Biochemist: What are we starting from?

Structural biologist: An antibody Fv and its target, a bacterial protein of the colicin/pyocin immunity family. All structures and changes in binding here are predictions, not measurements.

Biochemist: Here are the sequences, which we number sequentially along each chain.

Target: MTREKLIDLVIEIISVEGKTLEQIDRLIEVFEKNVPHPSPTDLIYHEDLTPEEIVDKALRYKPIQL

Starting design: VH: QVQLQESGPGLVKPSETLSLTCTVSGGASISSGGSWGWIRQPPGKGLEWIGSIHNGGITNYNPSLKSRVTISVDTSKNQFSLKMNSMTAADTAVYYCARVRLLISSVSGRRIRNLFDYWGQGTLVTVSS VL: QSALTQPPSVSGAPGQRVAISCTGSSANIGAGYIVHWYQQLPRTAPKLLIYGNNPSSSGVPDRFSGSQSGTSASLVITGLQPEDEADYFCQSYDDSLNAKVFGTGTKVTVL

Co-folded model of the target and the binder:
């Protein structure tokens, strides 16, 4: 999934208007499956970030290499 | 689907400590994050938020109960717990555990705060000699 | 003294419209905090029904809607059905209490 599509997805996740909580959960699942970050919902809900910053952090995640 | 179940004694003597546990199941894991809360309802009366515990063990308590309440997590058992000290007859209630649902805080000046989207079935706690 | 006050009861015949008020203050609804609504059927746990103006799930009938303005909120049930007979609670946040607060509760009776 492209960076631009991921940004659109995050915008849709945070735009609660007209959505059930089930619909929001489905969108979150799609986002989680398409980024390397182990807990991308933390970026959405716990770190006051813009949609672009959320996606960039979610894509740039690098685990510690030994 | 997320499922919550309260467990603990149904009878507590005055001045003693209530201890309740909520077991989370149905594909939900406390260790994967999330937020969890306790709410009570005296028989035939309304709802009162007791407190919540959030990812990483951060607690928020109703200030009216804060001096008597401790909420904790046991991730190995997928459980969270309530302790409430110095119980009185006024504390007789059905006690619910619930999942706290986080939402984005502000769109167009609207302020959205946490809500409770899944509830346990409740357990009656009676405070009596 | 509850931060959010609801009428103790409302009633209507099947098919009628009922509204449940949730009256707050400048410290809660008037501060811009969104109101959520819970339905409690007899001898069951509360169930999230409406969050803000949105249904919580696909299972919530279209006849339920929420709104708010100023320091008050309303849950409206159009086309009242016998199965809507329950207790309804509003919920928000109060800055003065620094707490999540529930309304006093409203029993809906279907005549």
């Amino acid at each position: 999934m492209t960076r631009e599509k991921l940004i659109d997805l995050v915008i849709e996740i945070i735009s609660v208007e007209g959505k059930t909580l089930e619909q929001i959960d489905r969108l979150i699942e799609v986002f989680e499956k398409n980024v390397p970050h182990p807990s991308p919902t933390d970026l959405i809900y716990h770190e006051d970030l813009t949609p672009e910053e959320i996606v960039d952090k979610a894509l740039r995640y690098k685990p510690i290499q030994l | 689907q997320v499922q919550l179940q309260e467990s603990g004694p149904g009878l507590v003597k005055p001045s003693e400590t209530l201890s309740l546990t909520c077991t989370v199941s149905g594909g939900a894991s406390i260790s994967s994050g999330g937020s969890w809360g306790w709410i009570r309802q005296p028989p035939g009366k309304g709802l009162e938020w007791i407190g919540s515990i959030h990812n990483g063990g951060i607690t928020n308590y109703n200030p009216s109960l804060k001096s008597r309440v401790t909420i904790s997590v046991d991730t190995s058992k997928n459980q969270f717990s309530l302790k409430m000290n110095s119980m009185t007859a006024a504390d007789t209630a059905v006690y619910y555990c619930a999942r706290v649902r986080l939402l984005i805080s502000s769109v167009s000046g609207r302020r959205i705060r946490n809500l409770f989207d899944y509830w346990g079935q409740g357990t009656l706690v009676t405070v009596s000699s | 003294q509850s931060a959010l006050t609801q009428p103790p009861s409302v009633s209507g015949a099947p098919g009628q419209r009922v509204a449940i008020s949730c009256t707050g203050s400048s410290a809660n609804i008037g501060a811009g905090y969104i109101v959520h609504w819970y339905q409690q059927l007899p001898r069951t746990a509360p169930k999230l029904l409406i969050y803000g103006n949105n249904p919580s799930s696909s299972g919530v009938p279209d006849r339920f809607s929420g709104s708010q303005s100023g320091t008050s909120a309303s849950l409206v049930i159009t086309g009242l059905q016998p199965e809507d007979e329950a207790d309804y609670f509003c919920q928000s946040y109060d800055d003065s209490l620094n707490a999540k607060v529930f309304g006093t509760g409203t029993k809906v009776t279907v005549l």

How does the antibody sit?

Structural biologist: In CDR-H3, heavy Arg101 packs against target Leu21 and forms a salt bridge with Asp25. Heavy Leu102 lies against target Tyr45 and His46, heavy Ile104 against Ile14 and Tyr45, and heavy Arg110 pairs with Glu17.

Light Tyr51, a framework residue, hydrogen-bonds to the backbone of target Lys19 and rests on Thr20 and Leu21. In CDR-L2, light Asn54 hydrogen-bonds to the backbone of target Val16 and Gly18, light Ser56 makes a backbone bond with Leu21, and light Ser57 and Ser58 meet Glu22.

Biochemist: What happens in the first trial, heavy G34F/H54Y/V107L?

Structural biologist: It ranks higher than the start and is carried forward. None of the original residues had a steady contact. Now Tyr54, in CDR-H2, hydrogen-bonds to target Asp42 and packs on His46, which Phe34 grazes; Leu107 stays uninvolved. Heavy Gly33 gains a backbone bond to His46, while heavy Arg110 loses its salt bridge. Tyrosine's reach and hydroxyl plausibly help, though the three substitutions share the credit.

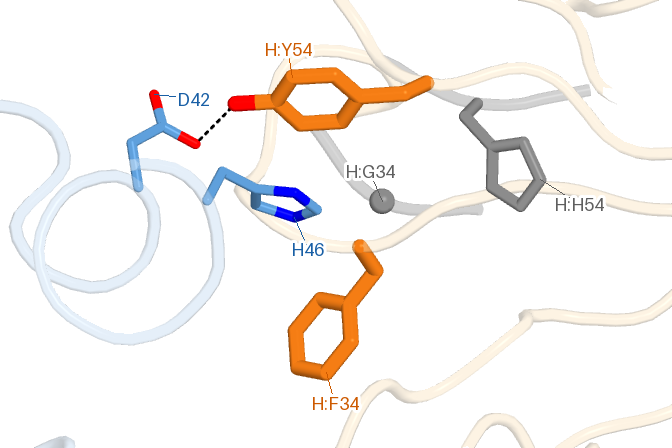
Heavy H54Y/G34F near target Asp42 and His46, with old side chains gray, new ones orange and target residues blue, as in every close-up. Throughout, dashed lines are the polar contacts of just the one model drawn; the text counts only contacts that most of the models share.

Biochemist: And heavy S32K/I104V on that background?

Structural biologist: The pair is predicted to be neutral, so it is left out. In CDR-H1, Ser32 brushed target Asp42, and Lys32 only brushes Pro38 and Ser39. Val104 keeps isoleucine's packing on target Tyr45 and adds Ile14, but heavy Gly33 loses its bond to His46. Gain and loss may cancel.

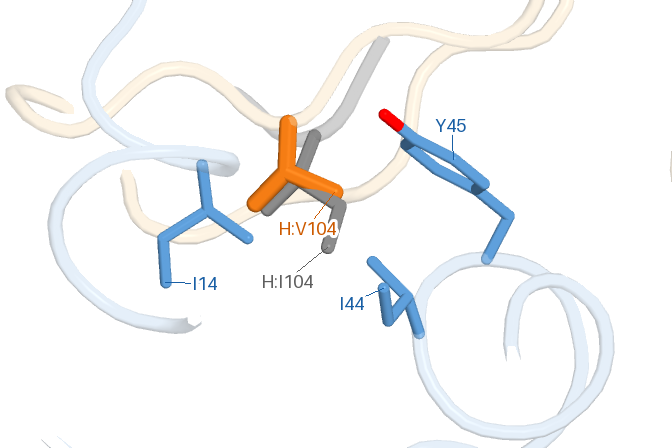
Heavy I104V with target Ile14, Ile44 and Tyr45.

Biochemist: What about heavy R99D with light S56Q/S57R?

Structural biologist: That ranks far lower, with no reliable binding pose, and is discarded. Heavy Arg99 lay at the edge of target Asp25, so an aspartate there could repel it. Larger residues at light 56 and 57 might also crowd the contacts with target Leu21 and Glu22. We cannot separate these explanations.

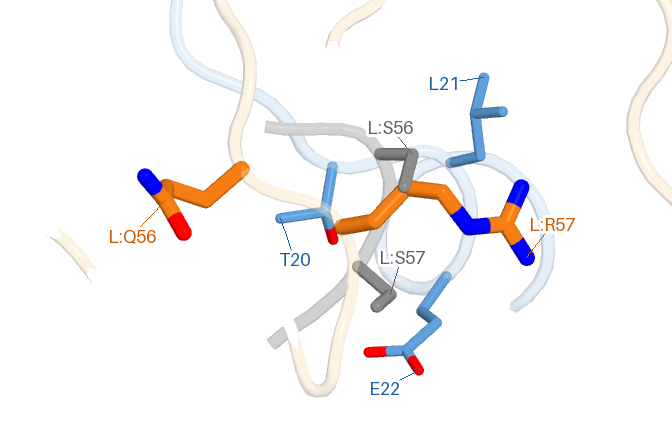
Light S57R/S56Q, laid onto the earlier design's pose, with target Thr20, Leu21 and Glu22.

Biochemist: How does heavy L102P/S106L fare?

Structural biologist: It is predicted to boost binding and becomes the best design so far. Leu102 had come to touch target Tyr45 and His46 only lightly, whereas Pro102 packs on Tyr45. Leu106 reaches target Ile14, where serine had no steady contact. Both add nonpolar contact, and proline may also stiffen CDR-H3.

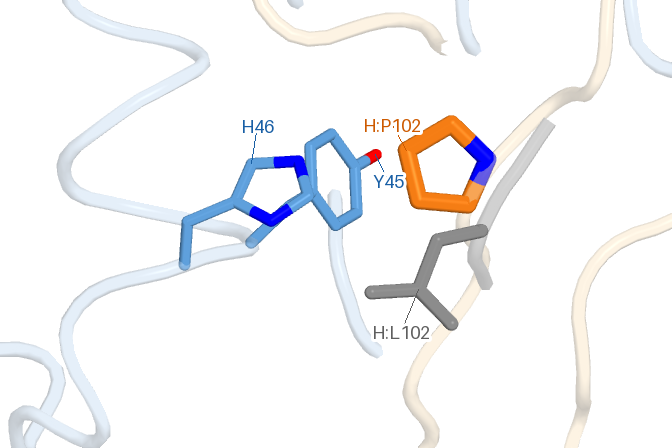
Heavy L102P beside target Tyr45 and His46.

Biochemist: What does heavy L103V with light S58G do?

Structural biologist: It is predicted to diminish binding, so both are dropped. Light Ser58 hydrogen-bonded to target Glu22 through backbone and side chain; glycine merely skims Thr20 and Glu22. Heavy Leu103 grazed target Val16, Leu21 and Tyr45, and valine grazes only Tyr45. Bonds from heavy Gly33 to Thr41 and heavy Tyr54 to Asp42 also disappear. Lost hydrogen bonding is a likely cost.

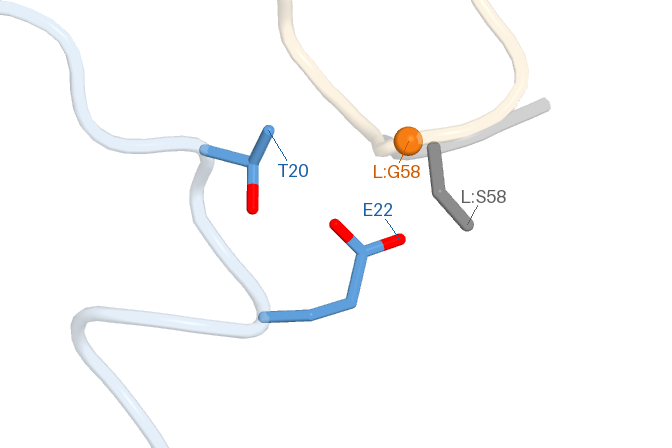
Light S58G with target Thr20 and Glu22.

Biochemist: And heavy S32G/L115F?

Structural biologist: The ranking is essentially unchanged, and the best design so far stands. Glycine, like serine, just skirts target Ser39, Thr41 and Asp42. In CDR-H3, Phe115 packs on target Leu21, which leucine only brushed, but the pair shows no net benefit.

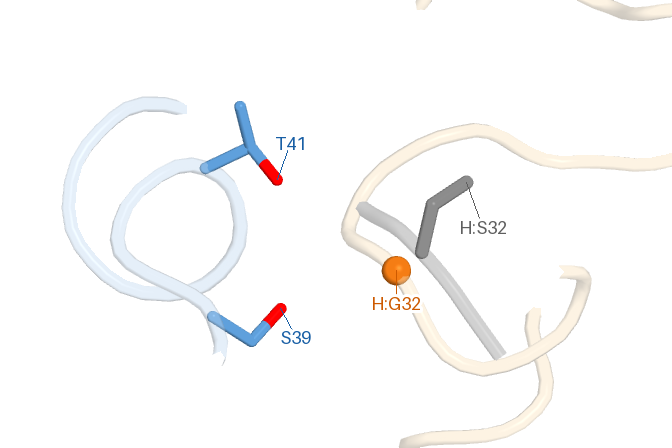
Heavy S32G near target Ser39 and Thr41.

Biochemist: What comes of light Y51W?

Structural biologist: It ranks lower and is not kept. Tryptophan retains the bond to the backbone of target Lys19 and the packing on Leu21, trading Thr20 for Val16 and Ile24. The contacts alone don't explain the drop; perhaps the larger ring fits less comfortably against this loop.

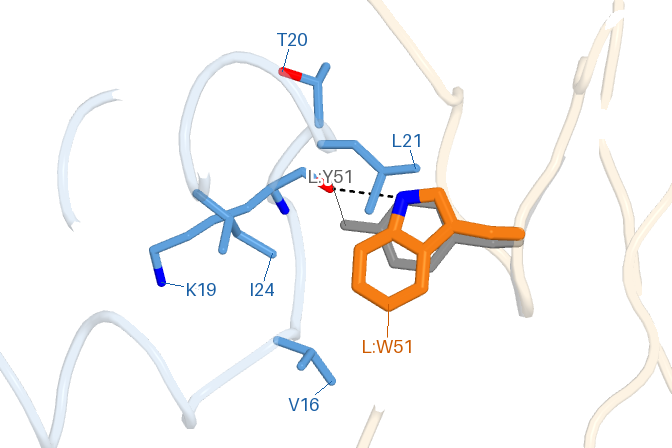
Light Y51W among target Val16, Lys19, Thr20, Leu21 and Ile24.

Biochemist: How about light N54R/S56A?

Structural biologist: This pair is predicted to stabilize the complex and is adopted. Arg54 keeps asparagine's bond to the backbone of target Val16, gives up the one to Gly18, packs on Val16 and Glu17, and forms a salt bridge with Glu17. That charge pairing may be the main gain. Ala56 preserves the bond to target Leu21, which needs only backbone atoms, and heavy Leu115 now packs on Leu21 too.

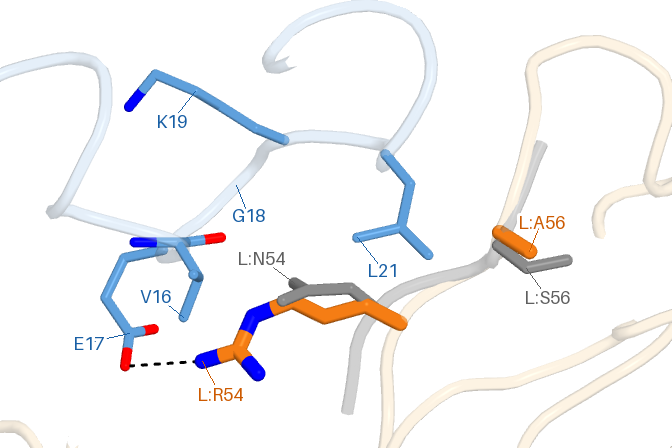
Light N54R/S56A with target Val16, Glu17, Gly18, Lys19 and Leu21.

Biochemist: And light Y51S/S57T?

Structural biologist: It is predicted to be strongly deleterious and is rejected, with no dependable pose emerging. Serine is probably too short to replace tyrosine's bond to target Lys19 and its packing on Leu21. Threonine also adds a branch where Ser57 lay against target Glu22, so either could contribute.

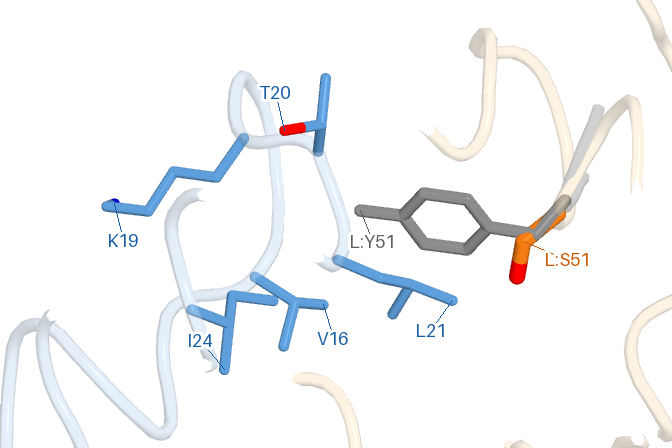
Light Y51S with target Val16, Lys19, Thr20, Leu21 and Ile24.

Biochemist: What does heavy S35Y/F116A bring?

Structural biologist: A higher rank, so both go forward. Ser35, in CDR-H1, had no steady contact, but tyrosine packs on target His46, plausibly giving the histidine another aromatic partner. Neither residue at heavy 116 engages the target, so any effect there would be indirect.

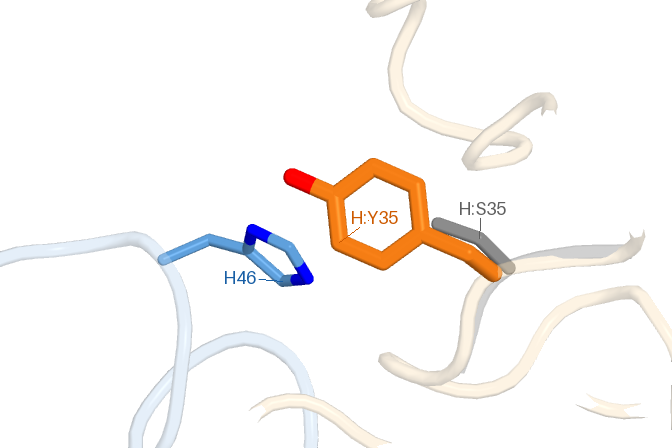
Heavy S35Y beside target His46.

Biochemist: What about heavy G33I alone?

Structural biologist: It is predicted to diminish binding sharply and is set aside. Gly33 used its backbone to bond to target Thr41 and His46, and with isoleucine no convincing pose is found. Such a close approach may leave no room for a side chain, or may need a backbone shape that glycine adopts most easily.

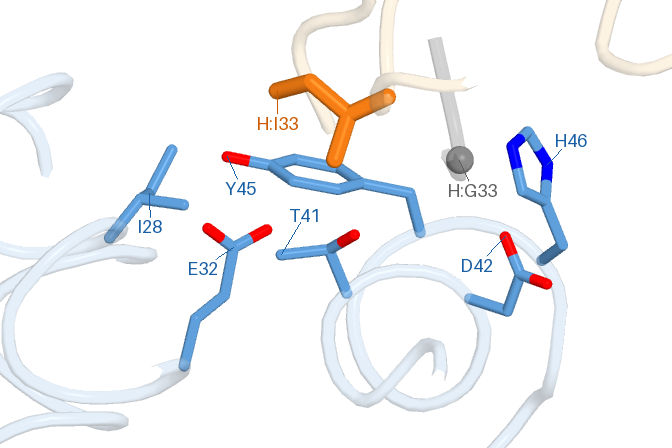
Heavy G33I with target Ile28, Glu32, Thr41, Asp42, Tyr45 and His46.

Biochemist: And heavy P102I?

Structural biologist: It ranks lower, so proline stays. Isoleucine still packs on target Tyr45, but heavy Ile104 loses target Ile44 and light Tyr51 loses Thr20. This suggests that proline offers more than a nonpolar surface, perhaps by setting the loop's shape.

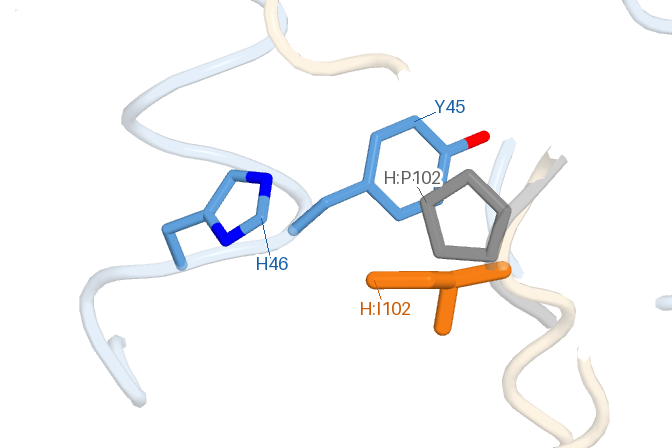
Heavy P102I beside target Tyr45 and His46.

Biochemist: How does heavy G33A/S105R do?

Structural biologist: It is predicted to destabilize the complex severely and is not retained. Ala33 packs on target Thr41, Asp42 and Tyr45, and its backbone bonds to Asp42 and His46 instead of Thr41 and His46. Arg105 grazes target Ile14, where serine had no steady contact. Heavy Pro102 gains His46 and heavy Ile104 swaps Ile44 for Val16, but heavy Ser31 loses its bond to Ser39 and heavy Tyr54 its packing on Asp42. Even a methyl group may displace CDR-H1, though the arginine could share the blame.

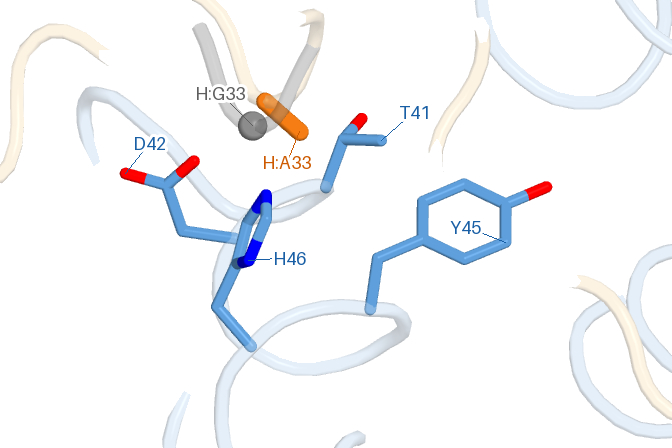
Heavy G33A with target Thr41, Asp42, Tyr45 and His46.

Biochemist: What of heavy S31L/G33K with light P55D?

Structural biologist: It ranks far lower, yields no trustworthy pose and is abandoned. Heavy Ser31 and Gly33 supplied backbone bonds to target Ser39, Thr41 and His46, which bulky replacements could disrupt. Light Pro55 only brushed target Thr20 and Leu21, but aspartate brings negative charge toward an acidic region. No single cause is isolated.

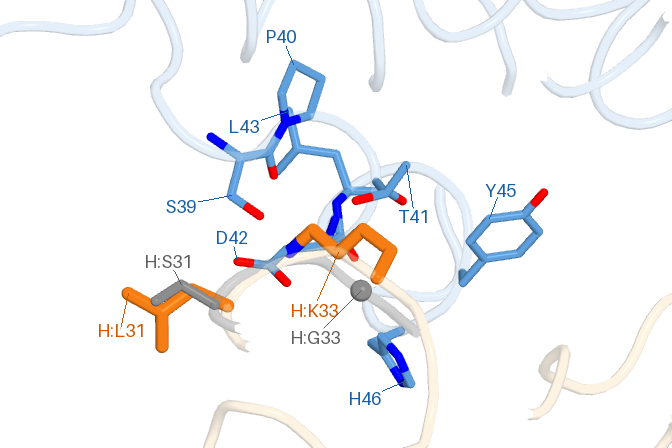
Heavy G33K/S31L, laid onto the earlier design's pose, with target Ser39, Pro40, Thr41, Asp42, Leu43, Tyr45 and His46.

Biochemist: And heavy R101K/Y118G?

Structural biologist: A large loss of binding is predicted, without a credible pose, so neither is kept. Arg101 packed on target Leu21 and paired with Asp25. Lysine keeps the charge but lacks the flat guanidinium group that may suit both jobs. Tyr118 only grazed Asp25, yet glycine could loosen the base of CDR-H3.

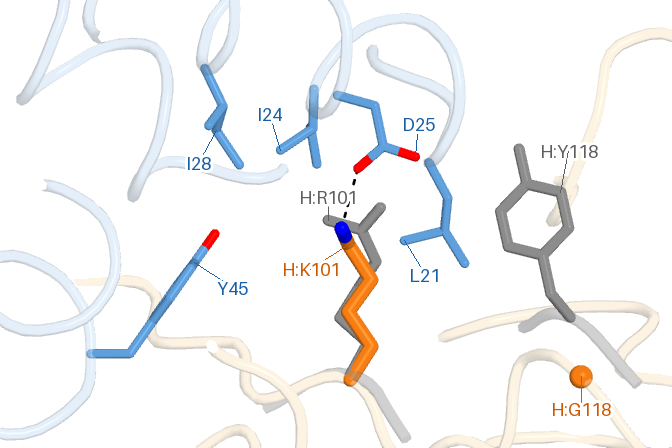
Heavy R101K/Y118G with target Leu21, Ile24, Asp25, Ile28 and Tyr45.

Biochemist: What happens with light Y51N?

Structural biologist: It ranks far lower, and tyrosine remains. Asparagine still packs on target Leu21 but loses the bond to Lys19 and the packing on Thr20, while heavy Ile104 loses target Ile44. Taken with tryptophan and serine, this suggests the site needs tyrosine's particular reach and shape.

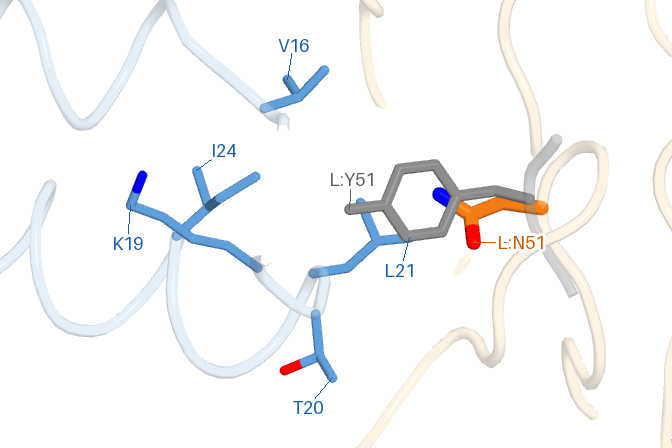
Light Y51N with target Val16, Lys19, Thr20, Leu21 and Ile24.

Biochemist: And light K100S?

Structural biologist: It is predicted to be beneficial and joins the best design so far. Neither lysine nor serine at this CDR-L3 position has a steady target contact. Elsewhere, light Ala56 gains a backbone bond with target Glu22, and heavy Ile104 moves from Ile14, Ile44 and Tyr45 to Val16. The effect looks indirect, and these shifts don't clearly account for it.

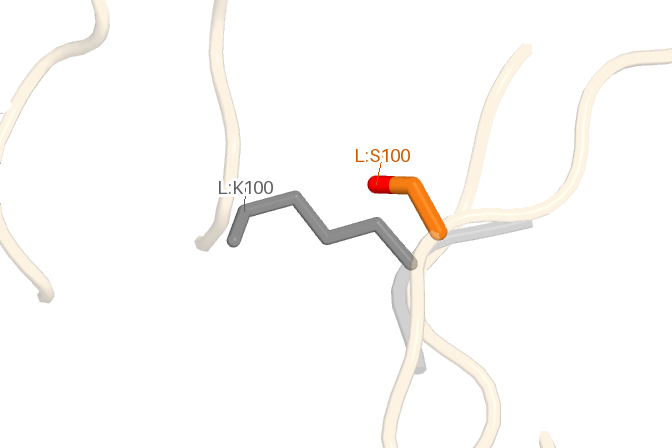
Light K100S, with no target residue close enough to be drawn.

Biochemist: What about heavy L103Y?

Structural biologist: It ranks about level and is not taken up. Leucine only skimmed target Tyr45, and tyrosine makes no steady contact. Heavy Leu106 and light Tyr51 gain packing on target Val16, and light Ser57 on Glu22, without a net predicted gain.

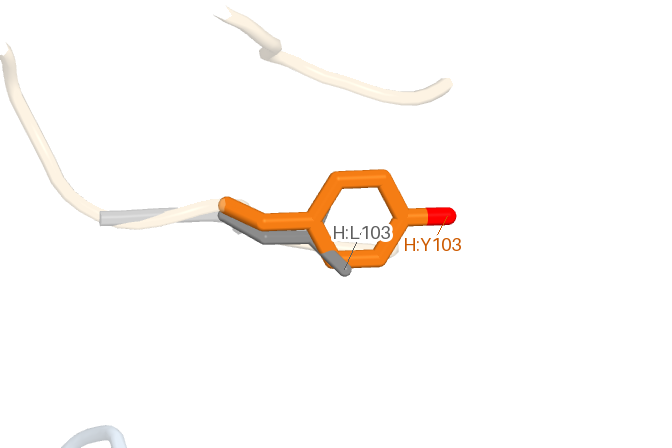
Heavy L103Y, with no target residue close enough to be drawn.

Biochemist: So which design is best overall?

Structural biologist: The one combining heavy G34F/S35Y/H54Y/L102P/S106L/V107L/F116A with light N54R/S56A/K100S. It ranks far higher than the start, and its interface is predicted with confidence.

Final design: VH: QVQLQESGPGLVKPSETLSLTCTVSGGASISSGFYWGWIRQPPGKGLEWIGSIYNGGITNYNPSLKSRVTISVDTSKNQFSLKMNSMTAADTAVYYCARVRPLISLLSGRRIRNLADYWGQGTLVTVSS VL: QSALTQPPSVSGAPGQRVAISCTGSSANIGAGYIVHWYQQLPRTAPKLLIYGNRPASSGVPDRFSGSQSGTSASLVITGLQPEDEADYFCQSYDDSLNASVFGTGTKVTVL

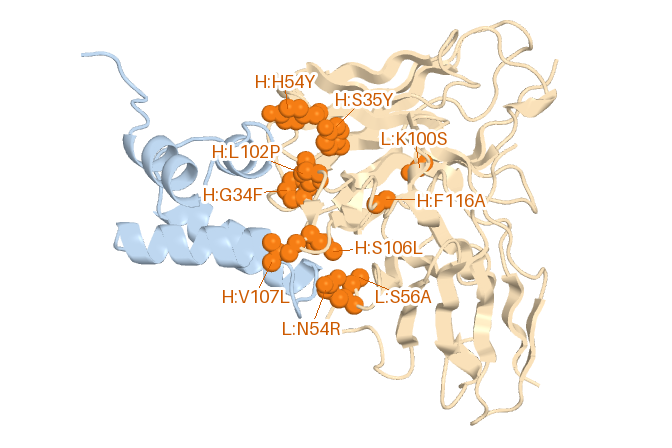
The whole final complex, with the target pale blue, the binder pale orange and side chains that differ from the start as orange spheres.

Biochemist: What does this target want from a binder?

Structural biologist: The predictions favor a hold on two patches. On the first, from target Val16 to Asp25, acidic residues take arginines: light Arg54 for Glu17, and heavy Arg99 and Arg101 for Asp25, although heavy Asp117 still places a like charge near Asp25. Target Leu21 takes packing from light Tyr51, heavy Arg101 and heavy Leu115, and Val16 from heavy Ile104. Light Tyr51 also bonds to the backbone of Lys19, while the small light Ala56 and Ser58 supply hydrogen bonds around Leu21 and Glu22.

On the second, from target Ser39 to His46, they favor close backbone bonding by heavy Ser31 and Gly33, tyrosines at heavy 35 and 54 against His46, the latter also bonding to Asp42, and proline at heavy 102 against Tyr45.

They argue against any side chain at heavy 33, against replacing light Tyr51 with something larger or smaller, and against isoleucine at heavy 102. Less certainly, since these came only in combinations, they disfavor changing the arginines facing Asp25 or removing the hydroxyl of light Ser58. Extra contacts alone do not guarantee better predicted binding.